Mutational analysis of a minibinder against a CARDB domain-containing protein

The target was a CARDB domain-containing protein from Halonotius.

Target sequence: MPLASQTQQSSTTPEQTCTDALLLRNYEGATAVSIDIVVSDDGQPVHETTVTLDPLTIESVDLPIAPGEYCVTATIDQSQAEATCTLSDEPTALAFVEAGNGVVSVVDEAY

Starting binder sequence: QLSVKEAKRIIREVIEDLGDKELKALLRAYENTKDKKEKKRILRKLMRGLLKKSAPKYPSIFFDRKILKAFKALAKADQ

The two are predicted to dock like this:
């Protein structure tokens, strides 16, 4: 590991990532949907993103946050939903955001 | 709720219907892997891959939930 020629900051806390932590689903057959996602820790937004989903697709989102419990708020045009979700890379940890018919929902699918 | 046998059957049937070679290889790898940490990693990859690839063909909340239920059964059995 190159200490002298690079910053010794490899020991600082690197940005953590929850890979595929959030799955987004568009149930519309012909319409793309843009979903605004806010992830909050104790009422403080820690990550925000917007994802546009083609009809009938599922997309995953990597989140640059430490694994943990968060409030996930999803917004589309005239619908908003939120839920407390466990976000991690464990196989049983899954937050699922579903959109269709003008409605969005957030479900923590962890077992 | 679901038995491991039923969960595997559901997953295998969807993969065969999709005809997806990558998912077939992942399922085979999952079944042949003995290391628990690696098995969990493969299962997670298989679940997300199956959901993503089946989504356009099966636009149903009930289908998505059926798939999730099958993977949860496997994850519990693998503990």

Nothing was measured in the laboratory: all structures and outcomes were computational predictions.

Step 1. Within the binder, the mutation of I to R at position 61 increased predicted affinity for the target. In helix 4, I61 had rested against target Y27. Arginine preserved that contact and added a salt bridge to target E98, which probably accounted for the gain. This variant became the parent sequence.

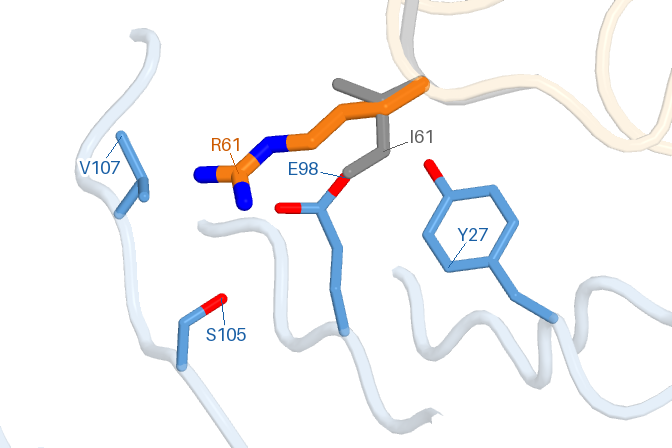
I to R at position 61 near target Y27 and E98, with the old side chain in gray, the new one in orange and target residues in blue. The close-ups each come from a single predicted structure, whose polar contacts are dashed; the text goes by what most predictions agree on, which may be fewer bonds.

Step 2. With L to F at position 51 and A to L at position 55, the design ended up a far weaker predicted binder. Both sites lay in helix 3, and position 51 remained marginal to the interface. L55 reached target Y27 and L56, but binder residues 55 and 58 lost their backbone hydrogen bonds to target R25. Added bulk at either site may have displaced the backbone, and both mutations were discarded.

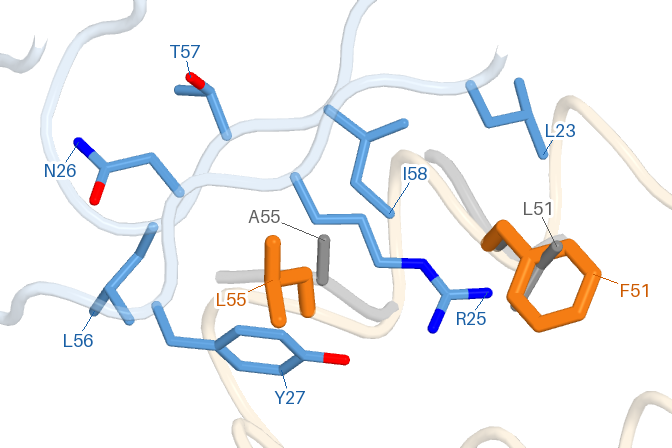
L to F at position 51 and A to L at position 55, with target R25, Y27, L56 and I58.

Step 3. For R to K at position 48 with K to I at position 52, the predicted outcome was essentially unchanged affinity. In helix 3, K48 replaced a hydrogen bond to the backbone of target D20 with a salt bridge to that residue. It also took over the hydrogen bond to target S60 from position 52, where isoleucine still met target I58. These exchanges may have balanced, and the parent sequence was retained.

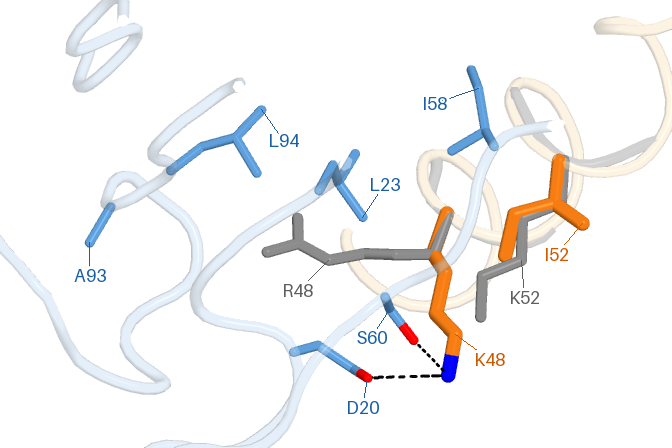
R to K at position 48 and K to I at position 52, with target D20, I58 and S60.

Step 4. Together, R to Y at position 61, D to R at position 64 and Q to N at position 79 were predicted to be highly unfavorable. In helix 4, Y61 lost the salt bridge to target E98. R64 paired with target E98 and E109, but put a positive charge beside target R25, formerly the partner of D64. Either change could have contributed, whereas position 79 made no lasting contact. None was kept.

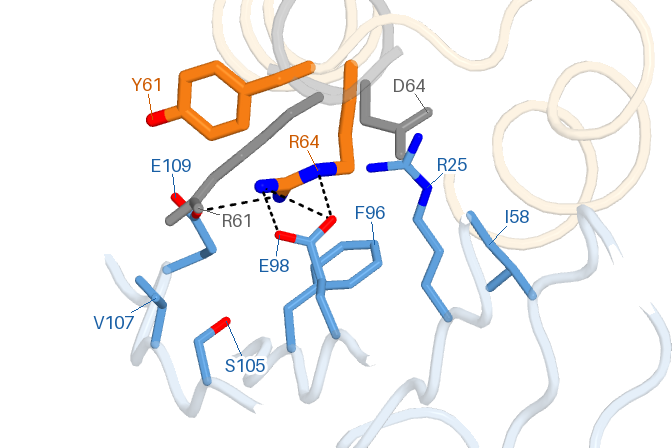
R to Y at position 61 and D to R at position 64, with target R25, E98 and E109.

Step 5. In terms of predicted binding, R to E at position 44, L to F at position 51 and R to P at position 65 were a large setback and were rejected. The variant could not be placed reliably on the target, so its contacts were unknown. Glutamate could not have donated the hydrogen bonds that R44 made to the backbone of target T19, D20, D89 and E90. Proline would have removed the salt bridges to target E98 and E109, and may have distorted helix 4.

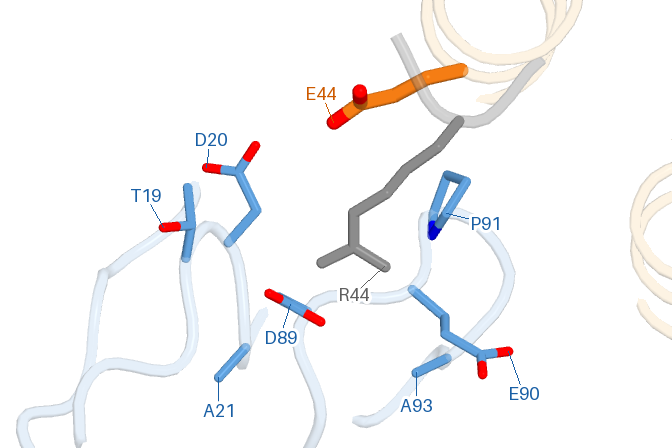
R to E at position 44, with target T19, D20, D89 and E90.

Step 6. On its own, K to I at position 52 was expected to leave binding much as it was. Isoleucine stayed against target I58, while binder R48 picked up the lost hydrogen bond to target S60, apparently making the lysine dispensable. The parent sequence was retained.

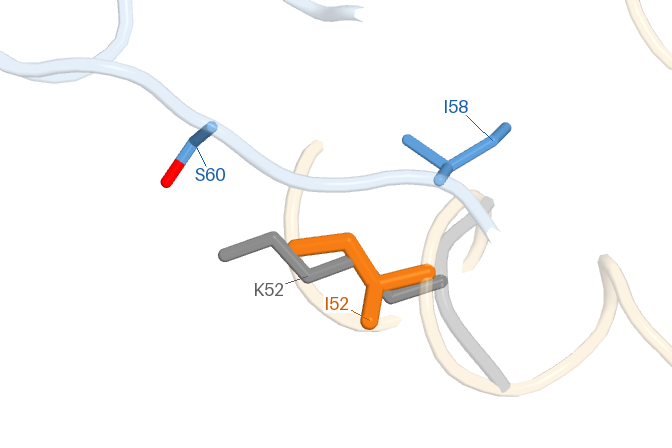
K to I at position 52, with target I58 and S60.

Step 7. The mutation of Q to N at position 79 did not appreciably alter the binder's predicted affinity. Neither amide at this C-terminal site engaged the target consistently, and the mutation was not adopted.

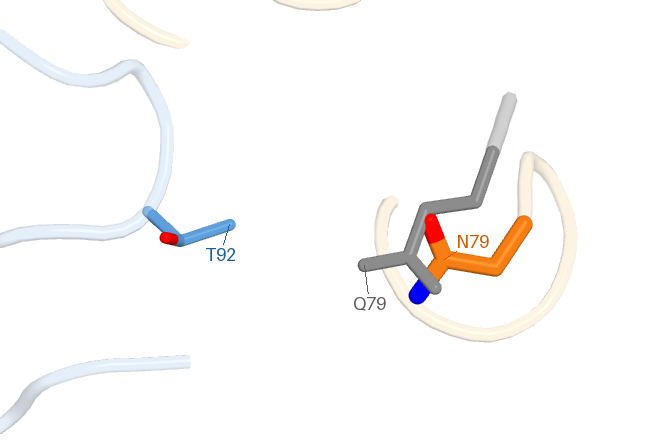
Q to N at position 79, with target T92.

Step 8. With P to K at position 56 and R to Y at position 65, the design became a stronger predicted binder. K56, at the end of helix 3, settled against target L56, which proline had only grazed. In helix 4, Y65 gave up salt bridges to target E98 and E109, but lay against both residues and target F96 and hydrogen-bonded to E98. Binder L68 also gained contact with F96. This step did not separate the two mutations, and both entered the parent sequence.

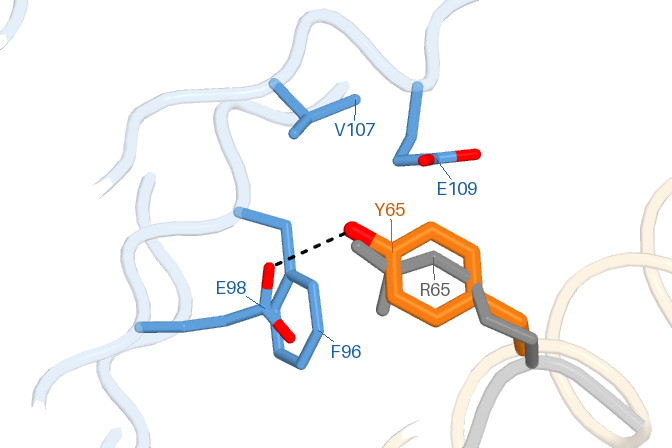
R to Y at position 65, with target F96, E98 and E109.

Step 9. For A to S at position 55, the prediction was little or no change in affinity. Serine kept the backbone hydrogen bond to target R25 and the contacts with target T57 and I58. It seemed small enough to fit, although its hydroxyl added no interaction, and alanine was retained.

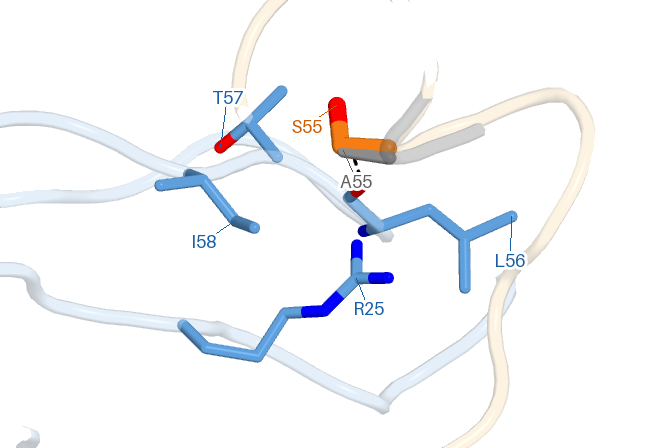
A to S at position 55, with target R25, T57 and I58.

Step 10. The combination of K to V at position 52, P to I at position 59 and S to H at position 60 was modelled as strongly unfavorable. No dependable binding arrangement emerged, so contacts could not explain the loss. Because position 52 had tolerated isoleucine, the likelier cause lay in the loop before helix 4, whose shape may have depended on P59 or the binder's small S60. All three mutations were discarded.

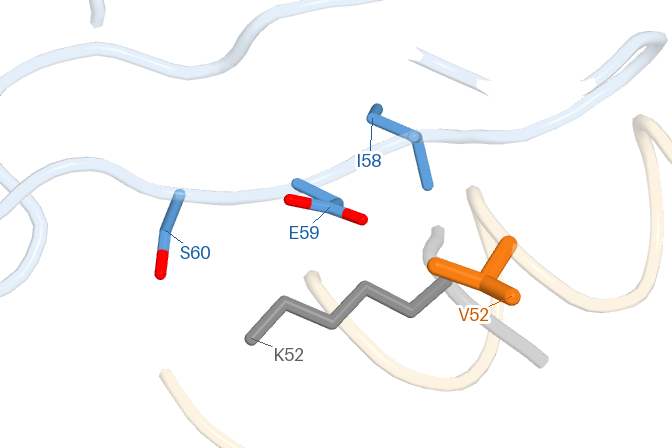
K to V at position 52, with target I58, E59 and S60.

Step 11. In terms of predicted binding, the reversion of R to I at position 61 fell short of the parent sequence. Contact with target Y27 survived, but the salt bridge to target E98 disappeared, as did the contact between binder L68 and target F96. This mirrored step 1 and supported the value of the charge, so arginine stayed.

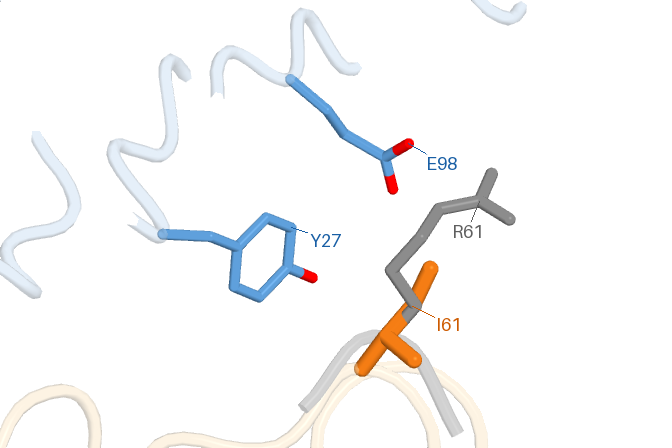
R to I at position 61, with target Y27 and E98.

Step 12. K to N at position 72 was expected to leave binding about the same. This helix 4 residue lost its salt bridge and hydrogen bond to target E109, and instead hydrogen-bonded to the backbone of target Y111. The new bond may have compensated, or the salt bridge may have mattered little. Lysine was retained.

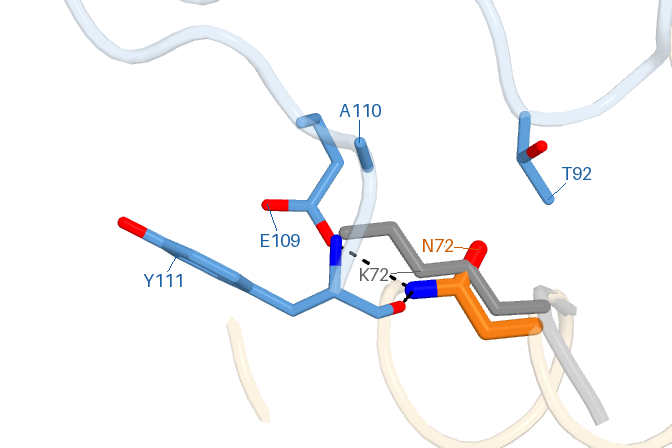
K to N at position 72, with target E109 and Y111.

Step 13. Within the newer parent sequence, Q to N at position 79 again left predicted affinity essentially unaltered. Neither residue held a stable contact, and a new contact between binder M47 and target L94 brought no evident benefit. The mutation was set aside.

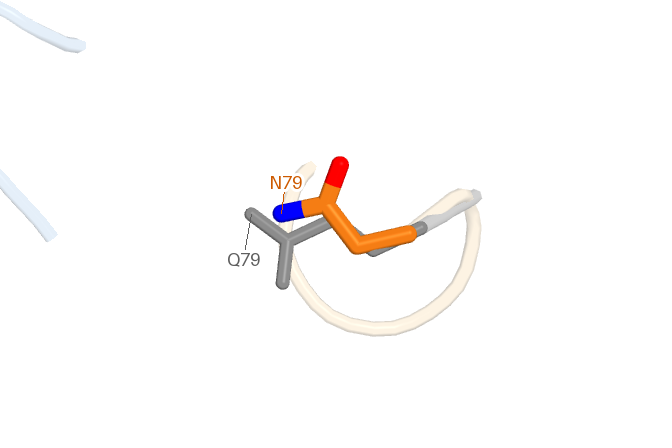
Q to N at position 79, with no target residue near enough to be drawn.

Step 14. With E to D at position 13, M to R at position 47 and K to I at position 52, the design ended up a stronger predicted binder. In helix 3, M47 had only brushed target L94. R47 lay against it and hydrogen-bonded to the backbone of target D20, P91 and A93, while binder R44 relinquished its bonds to target T19, D20 and E90. Position 13, in helix 1, made no persistent contact, and I52 had been neutral in step 6. R47 was therefore the most plausible contributor, although it was never tested alone. All three mutations were carried forward.

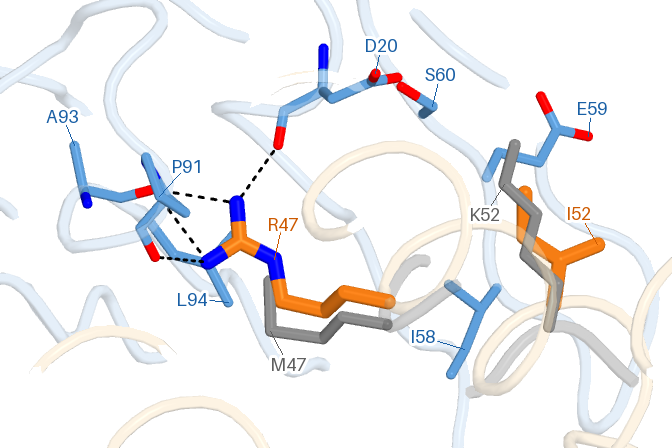
M to R at position 47 and K to I at position 52, with target D20, I58, P91, A93 and L94.

Step 15. For the reversion of Y to R at position 65, the predicted outcome was a loss of affinity. Arginine restored the salt bridges to target E98 and E109, but sacrificed the ring's packing against those residues and target F96. Binder D64 also lay close to the like charge of target E98 again. Aromatic coverage appeared to suit this patch better than additional charge pairing, and tyrosine was kept.

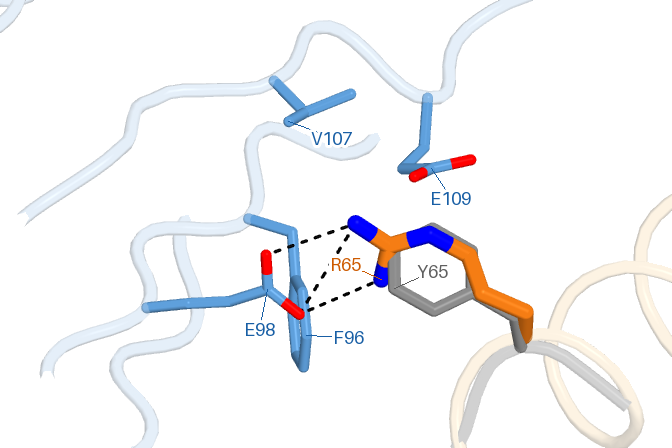
Y to R at position 65, with target F96, E98 and E109.

Step 16. Together, L to Q at position 43, R to Y at position 47 and D to R at position 64 were computed to be highly unfavorable. In helix 3, Q43 lost contact with target P91, and Y47 still met target L94 but lacked arginine's hydrogen bonds to the target backbone. R64 again faced target R25, and the backbone bond from binder A55 to R25 was lost. Repulsion was a plausible cause shared with step 4, but was isolated in neither. The variant was rejected.

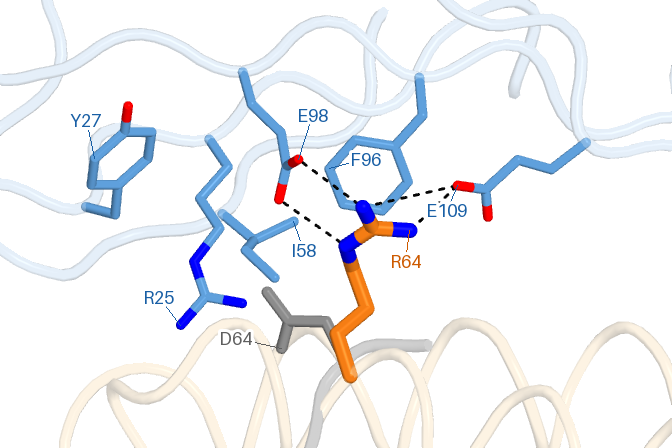
D to R at position 64, with target R25, F96, E98 and E109.

The best design came from step 14 and was predicted to bind far better than the starting sequence, from which it differed by D13, R47, I52, K56, R61 and Y65.

Final binder sequence: QLSVKEAKRIIRDVIEDLGDKELKALLRAYENTKDKKEKKRILRKLRRGLLIKSAKKYPSRFFDYKILKAFKALAKADQ

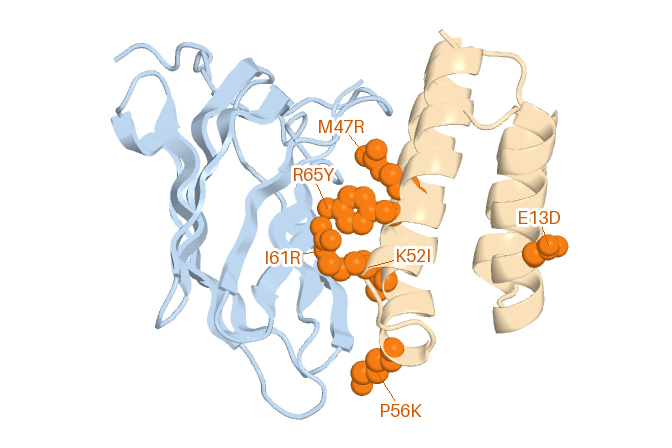
The final complex, with the target in pale blue, the binder in pale orange and side chains that differ from the start as orange spheres.

Overall, the predictions favored an interface carried by helices 3 and 4. The clearest preferences were arginine at position 61, paired with target E98, and tyrosine at position 65, covering target F96, E98 and E109. Combined mutations suggested, less firmly, arginine at position 47 to bond with the target's loop backbone and aspartate at position 64 to pair with target R25. A small residue at position 55 was compatible with backbone bonding to R25, while position 52 accepted lysine or isoleucine and position 72 lysine or asparagine. The predictions disfavored combinations that reversed the charge at binder position 44 or 64, enlarged positions 51 and 55, placed proline at position 65, or altered the loop at positions 59 and 60.